Substitutions in a minibinder against a Firestonebacteria peptidase S24/S26 domain

Target, a peptidase S24/S26A/S26B/S26C domain-containing protein from Candidatus Firestonebacteria: MTGHRPICFMGDFPGVNKKIARDIIADEIINKGSIRIKVFGGSMSPTIRANSKIKIINSKQVKVGSIICYKTRSWFLIHRITGMNNKTGLITVEGDSKDSVVHKINKSDIIGVVEENMYNKIMHVVSKVERSLNIRP

Starting binder, 72 residues: NEEEEEEEERVLYALLYKIFKEEGGESDAEIKKRAERMKKLIIKSMKEFGVSLEEAMRNVEEIFEGRIAIEQ

A model of the two together, with the target as the first chain:
């Protein structure tokens, strides 16, 4: 098994209680200031590679362009802020991949900001070029 | 009940302390404070969700050994 355990949809961590795991992860971000954790899925491709580790830091300073970690009903998601509505407080997020879907979240759902390295920044530019080329007929 | 709770706290603290010490980069005082805080959080969560010590400790190990992942 690559990575010491199989990858699966909802049971990617058999025998783990997600509610406790969610509390532990949130506590590390808030109280130690950060956590390093692996990611799966492809919505931030090519900016963030699947199965790589990222660092999520406790930051309340988010802006359009920030990559954030936020709570969902069942777990967490990692996406980029693409819009902020100051009147409603709603934040628009989406992945960098061309197939990513737009979501709207509340700022209170955000638990941290993903620290970007030089690779992530370069591949974000690549993602923008790829998306513009795919608009062509 | 109370005696069992004290034993669970000791076992959980020992695991957390060991993990944080093996990480390195923190003083002993920082490790103790962090382990105590997280122990209290986990005990509270175990009671709230009806989760056994064994399952909670597995969660701790999976997270800090890098085996849990977040969806992108």

The site has two parts. The binder's second and third helices lie against a target helix that presents greasy Ile20, Ala21 and Ile24 beside acidic Asp23, Asp27 and Glu28. The binder's tail, residues 68 to 72, runs between two stretches of the target, Ile37 to Phe40 and Trp75 to Ile78, making backbone hydrogen bonds to both.

All structures and outcomes here are computed predictions, with no binding measured. Each step is compared with the current lead, initially the starting binder, and every substitution is in the binder.

1. Ala69Lys/Gln72Met is expected to enhance affinity. Lys69 keeps alanine's contacts and adds a hydrogen bond to target Asn51. Met72 gives up glutamine's side-chain hydrogen bonds to the target loop around Gly41, but gains packing on target Val39, Arg49, Ala50 and Ile78. A flexible, nonpolar side chain plausibly suits this largely greasy pocket, although either substitution could be responsible. Both carry forward in the new lead.

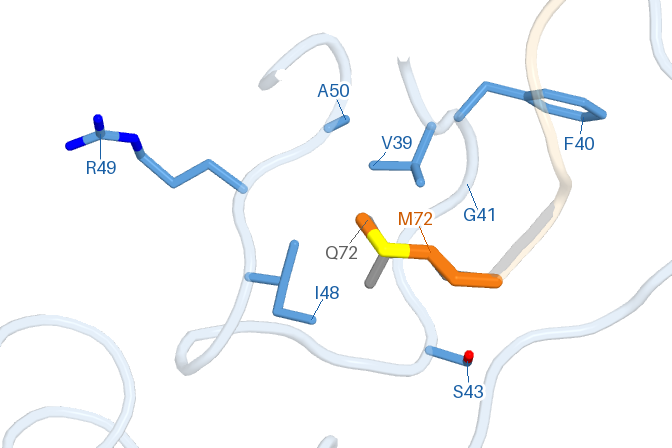
Gln72Met beside target Val39, Phe40, Ile48 and Ala50, with the old side chain gray, the new one orange and target residues blue. In every panel, a dashed line is a polar contact in that particular model; the discussion ignores those that don't recur across predictions.

2. Glu26Leu/Ile70Met is predicted to be very harmful. Position 26 merely loses a glancing contact with target Lys32. Met70 retains isoleucine's packing on target Ile37, Phe76 and Ile78 and reaches further, to Ile56 and Cys69. Meanwhile, the binder's helices lose contacts with target Asn17, Ile20 and Asp23. The longer side chain may fit at the cost of shifting the rest of the binder.

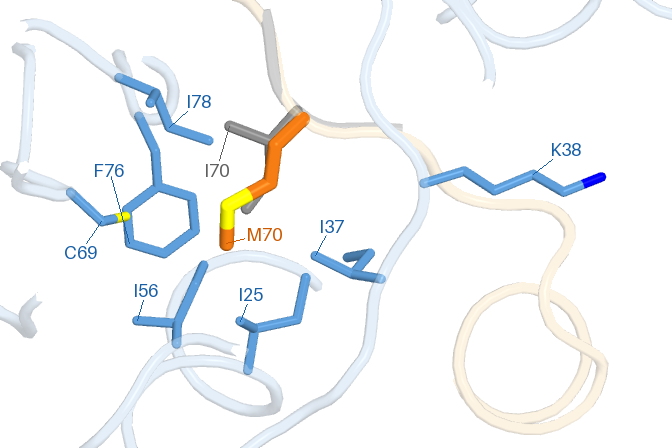
Ile70Met among target Ile37, Ile56, Cys69, Phe76 and Ile78.

3. Val51Gln/Val60Ala should sharply reduce predicted affinity. Gln51, in the loop between the two contacting helices, still packs on target Ile20 and adds a hydrogen bond to Asn17. Position 60 only grazes target Ile24 with either side chain. These contacts do not explain the drop; alanine might weaken the binder's own core.

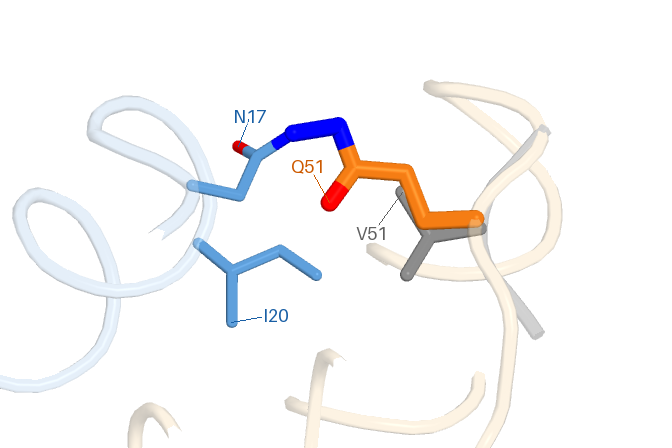
Val51Gln next to target Asn17 and Ile20.

4. Glu62Asp/Lys69Glu is expected to reduce affinity. The shorter Asp62, on the third helix, no longer packs on target Val16. Glu69 forms a salt bridge with target Lys38 but loses the Asn51 hydrogen bond and the Val39 contact. The new charge pair apparently fails to cover these losses.

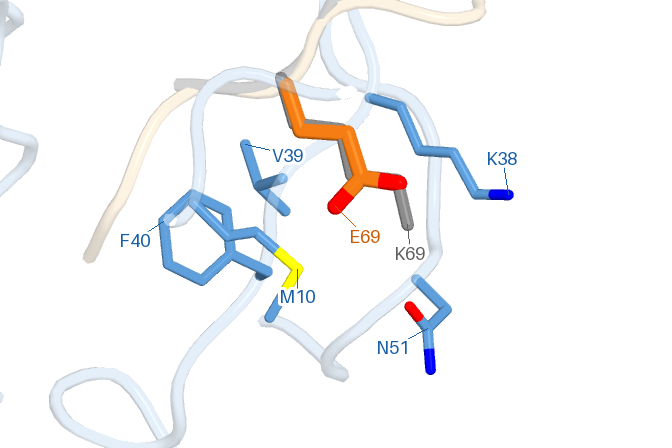
Lys69Glu with target Lys38, Val39, Phe40 and Asn51.

5. The prediction for Arg58Thr/Val60Ile is a harmful one. Thr58 still touches target Gly15 but lacks arginine's hydrogen bond to its backbone. Ile60, like valine, scarcely reaches target Ile24. The lost bond is the visible cost, though extra bulk at 60 could also disturb the binder's helices.

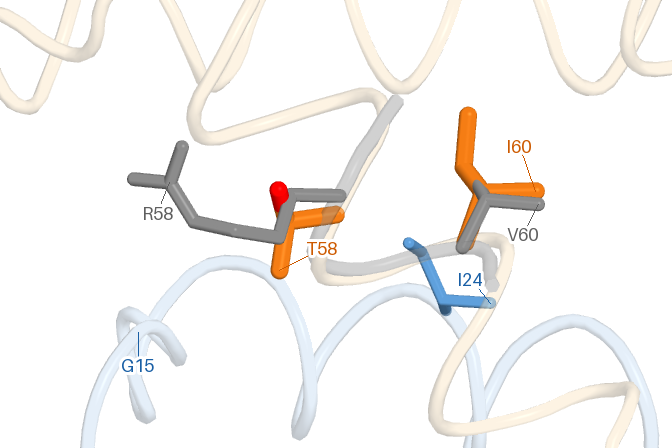
Arg58Thr and Val60Ile, with target Gly15 and Ile24.

6. Phe64Leu/Ile68Lys is expected to reduce affinity greatly. In the current lead, Phe64 lies on target Ile24 and Glu28, and Ile68 on target Val16 and Trp75. The variant cannot be placed reliably on the target, so its contacts are unknown. Shrinking one hydrophobic side chain and putting a charge in place of another may undermine the region where helix meets tail.

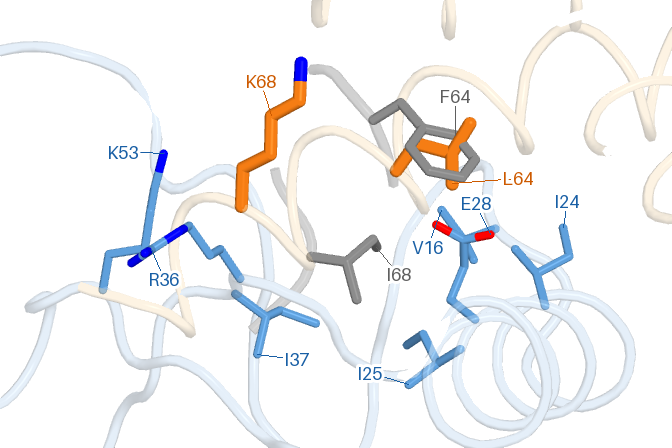
Ile68Lys and Phe64Leu laid onto the earlier design's pose, near target Val16, Ile24 and Glu28.

7. With Ile70Tyr/Met72Trp, modelled affinity falls steeply. Tyr70 loses all of isoleucine's packing and keeps only a backbone hydrogen bond to target Phe40. Trp72 finds no consistent contact, and binder residues 68 and 69 loosen too. Most likely one or both rings are too large for the spaces the aliphatic side chains filled.

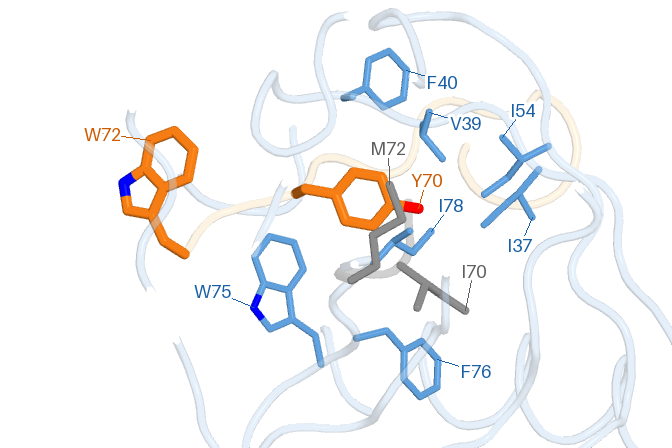
Met72Trp and Ile70Tyr, with the old binder laid onto the new pose, near target Ile37, Phe40, Phe76 and Ile78.

8. Phe49Tyr/Glu71Pro is predicted to be helpful. At the end of the second helix, Tyr49 keeps the contact with target Lys19, adds packing on Ile20 and Asp23, and hydrogen-bonds to Asp23, a natural partner for a hydroxyl. Pro71 drops target Met10 but adds Trp75 and Phe76 to its contacts with Phe40 and Leu77, while the backbone bond to Ile78 survives. Proline may both suit these nonpolar neighbours and stiffen the tail. The pair joins the lead, with the credit undivided.

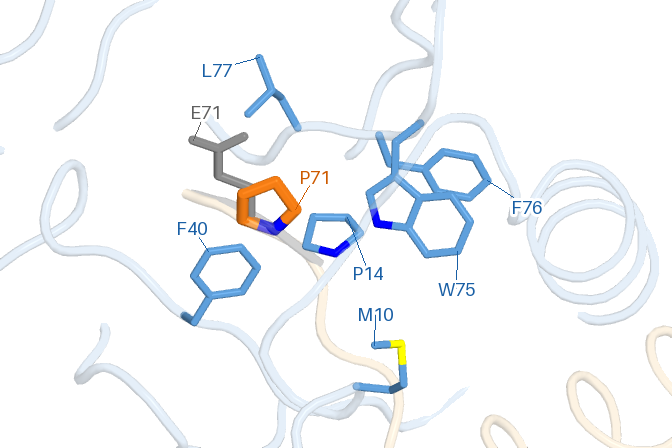
Glu71Pro beside target Phe40, Trp75, Phe76 and Leu77.

9. A large loss of affinity is expected from Arg58Met/Phe64Leu. Arg58 packs on target Ile7 in the current lead, whereas Met58 sits on Gly15 and offers no charge. Leu64 touches the same target residues as phenylalanine, Ile24 and Glu28, though with a smaller surface. The contacts hardly account for so large a change, but Phe64Leu has now appeared in two strongly disfavored variants.

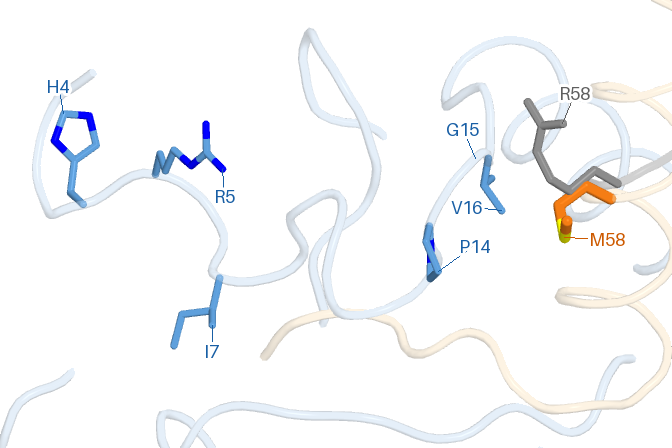
Arg58Met near target Ile7, Gly15 and Val16.

10. Arg58Met/Ile70Thr is also predicted to be very harmful. Met58 again trades target Ile7 for Gly15. Thr70 makes no lasting contact, losing both the hydrophobic packing and the backbone bonds to target Lys38 and Phe40, and binder Lys69 loses its bond to target Trp75. A small polar residue seems unable to anchor the tail, although Met58 may share the blame.

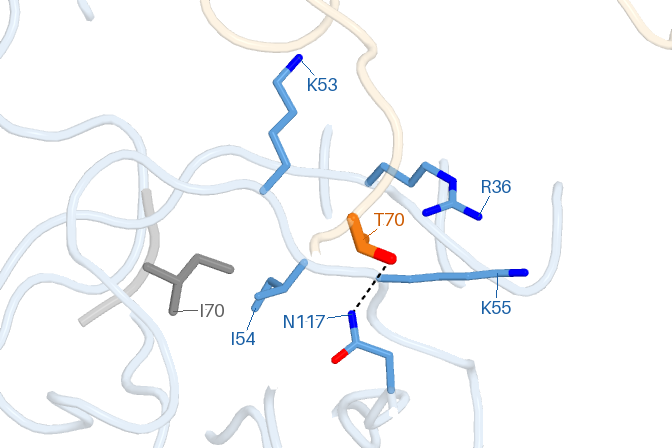
Ile70Thr, with the old binder laid onto the new pose, near target Arg36, Lys53, Ile54 and Lys55.

11. Glu26Arg/Arg34Lys lowers the expected affinity. Arg26, in a binder loop, loses glutamate's faint contact with target Lys32. On the second helix, Lys34 preserves the salt bridge to target Glu28 and escapes the like charge of Lys32, but also stops packing on it. Binder Arg37 loses its own bridge to target Glu28. Keeping the charge at 34 may not be enough to preserve this network.

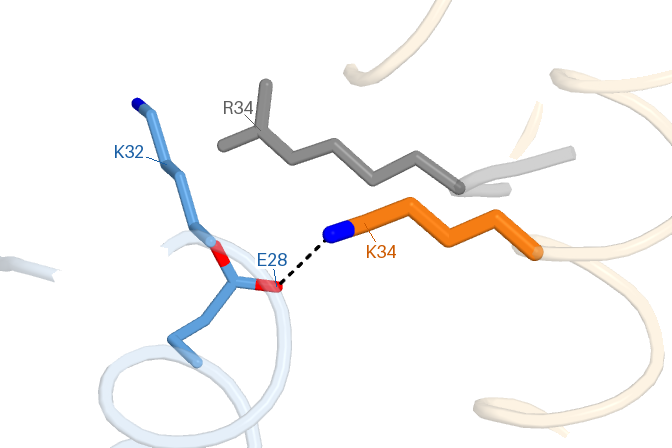
Arg34Lys with target Glu28 and Lys32.

12. Ser52Pro/Asn59Thr is expected to enhance affinity. Asn59 packs only on target Ala21 in the current lead. Thr59 adds Val16 and Ile20 and a hydrogen bond to the backbone of Asn17, fitting for a residue with both a methyl and a hydroxyl. Binder Val51 and Glu55 also gain contacts nearby. Position 52 stays off the target, but proline could help by setting the turn into the third helix. Both substitutions are kept.

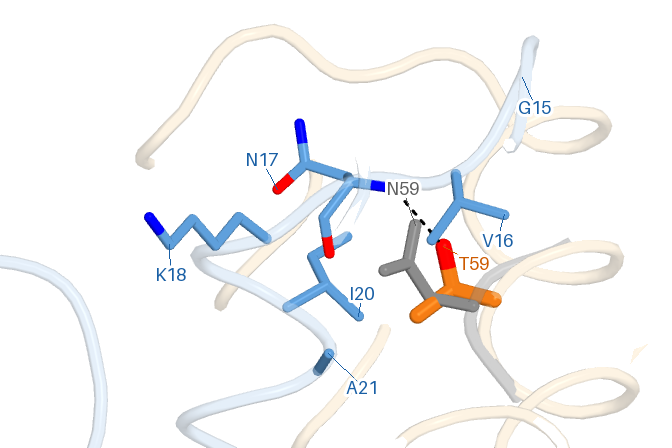
Asn59Thr against target Val16, Asn17, Ile20 and Ala21.

13. Glu54Lys/Arg67Glu is predicted to be harmless, with no clear gain. Position 54, on the third helix, has no stable target contact either way. Just before the tail, Glu67 swaps arginine's brush with target Phe13 for a salt bridge to Lys38, while binder Ile68 loses target Met10. Such a bridge may earn little if water competes for the charges. The lead stays as it is.

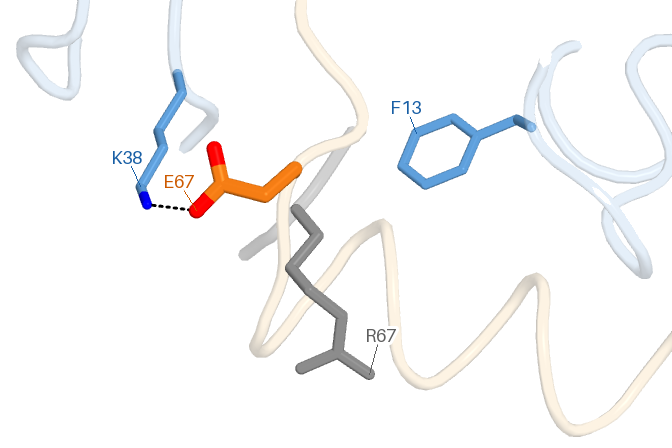
Arg67Glu with target Phe13 and Lys38.

14. For Glu62Arg/Lys69Ser, the model points to reduced affinity. Arg62 keeps target Val16 and adds Phe13. Ser69 holds the packing on target Lys38 through Phe40 but loses the hydrogen bond to Asn51, and binder Ile68 slips off target Met10. The missing Asn51 bond echoes step 4, although both steps also remove Glu62.

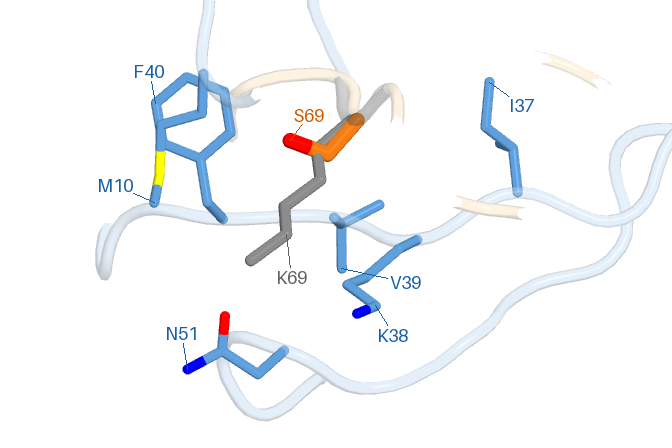
Lys69Ser beside target Lys38, Val39, Phe40 and Asn51.

15. Gly66Glu/Met72Leu is predicted to be harmful. Glu66, in the loop after the third helix, gains a salt bridge to target Lys53, where glycine only skimmed Lys38. Leu72 reproduces methionine's contacts and adds target Gly41. The contacts give no reason for the decline; perhaps the turn into the tail needs glycine's backbone freedom.

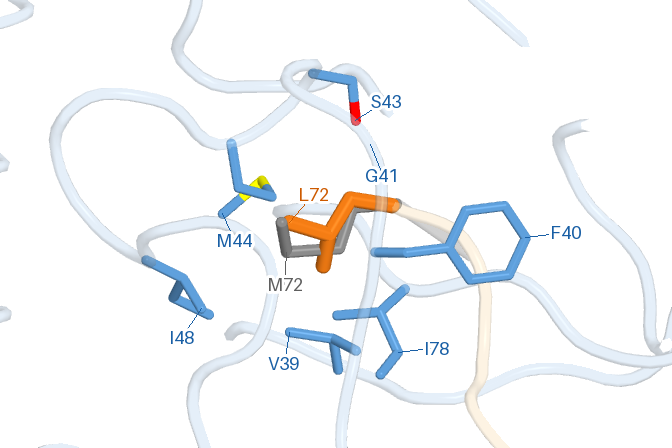
Met72Leu among target Val39, Gly41, Met44, Ile48 and Ile78.

16. Val51Ala/Met72Val leaves expected affinity essentially unchanged. Ala51 retains only marginal contact with target Asn17 and Ile20. Val72 loses target Ile48 but picks up Gly41, Gly42 and Ser43, with its backbone bonds intact. Both positions seem to tolerate a smaller nonpolar residue, unless their effects cancel. Neither substitution is adopted.

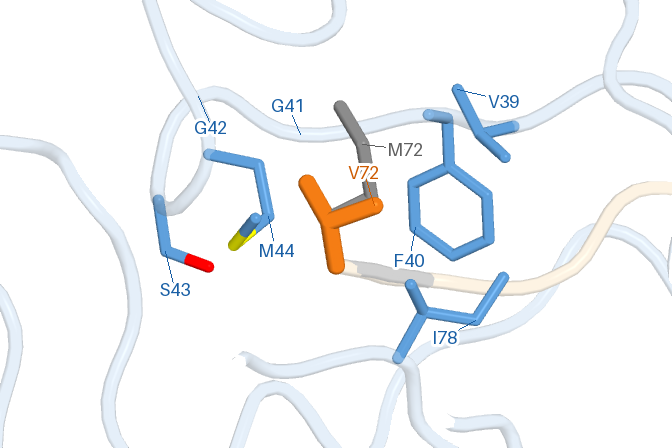
Met72Val with target Val39, Gly41, Gly42, Ser43 and Met44.

17. Arg34Glu/Tyr49Phe is expected to reduce affinity severely. Glu34 replaces the salt bridge to target Glu28 with an acid facing both Asp27 and Glu28. Phe49 loses the hydrogen bond to target Asp23 and packs on Lys19 alone. Between them, binder Arg37, Met38 and Leu41 each lose a contact with the acidic stripe. Repulsion is a likely contributor, compounded by the missing hydroxyl.

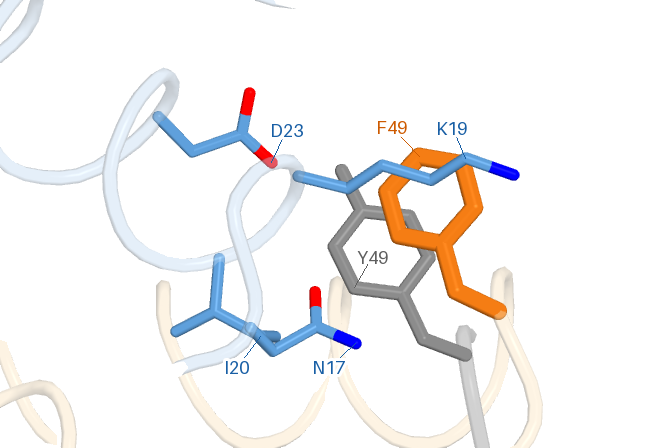
Tyr49Phe near target Lys19, Ile20 and Asp23.

18. Leu41Tyr/Ile70Val is predicted to weaken binding. In the middle of the second helix, Tyr41 still meets target Asp23 and Asp27 but loses leucine's contact with Ile24. Val70 keeps the backbone bonds and most of the packing, losing target Leu77. Each gives up a little hydrophobic contact, and either could explain the result.

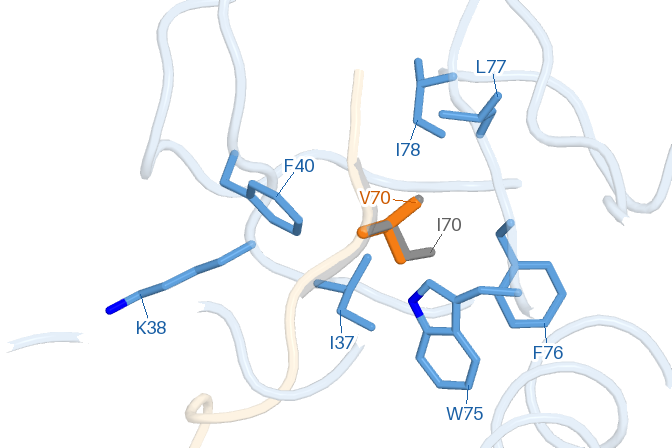
Ile70Val among target Ile37, Phe76, Leu77 and Ile78.

The best design is the lead from step 12, carrying Phe49Tyr/Ser52Pro/Asn59Thr/Ala69Lys/Glu71Pro/Gln72Met. It is predicted to bind far better than the starting binder, and its interface is modelled with confidence.

Final binder: NEEEEEEEERVLYALLYKIFKEEGGESDAEIKKRAERMKKLIIKSMKEYGVPLEEAMRTVEEIFEGRIKIPM

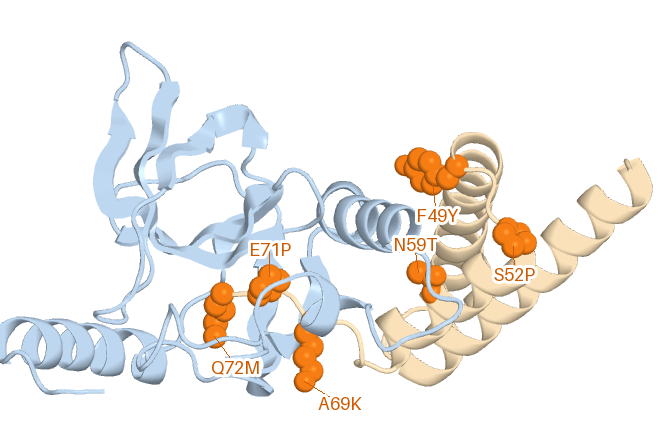
The whole final complex, with the target pale blue, the binder pale orange and side chains that differ from the start as orange spheres.

Since substitutions came in pairs, individual preferences are inferences. In the tail, the predictions favor intact backbone bonds to target Lys38, Phe40, Trp75 and Ile78, with isoleucine at binder position 70 packed against target Ile37 and Phe76. Variants with a longer, shorter, aromatic or polar residue there all fare worse. Around it, they favor a hydrophobe at 68, lysine at 69 to reach target Asn51, proline at 71, and a modest nonpolar side chain such as methionine or valine at 72.

Along the target helix, the predictions favor covering Ile24 with binder Met38, Leu41, Ile42, Ile63 and Phe64. Binder Arg34 and Arg37 answer target Asp27 and Glu28, while the hydroxyls of binder Ser45 and Tyr49 meet target Asp23. Near target Gly15 to Ala21, the preferred binder residues are Thr59 and Arg58, with Pro52 in the turn before them.

The predictions argue against an acid at 34, bulky rings at 70 and 72, and a charge at 68, and they advise caution in replacing Val60, Phe64 or Gly66. They also give no reason to chase salt bridges to target Lys38 or Lys53, as no variant that gains one improves on its lead.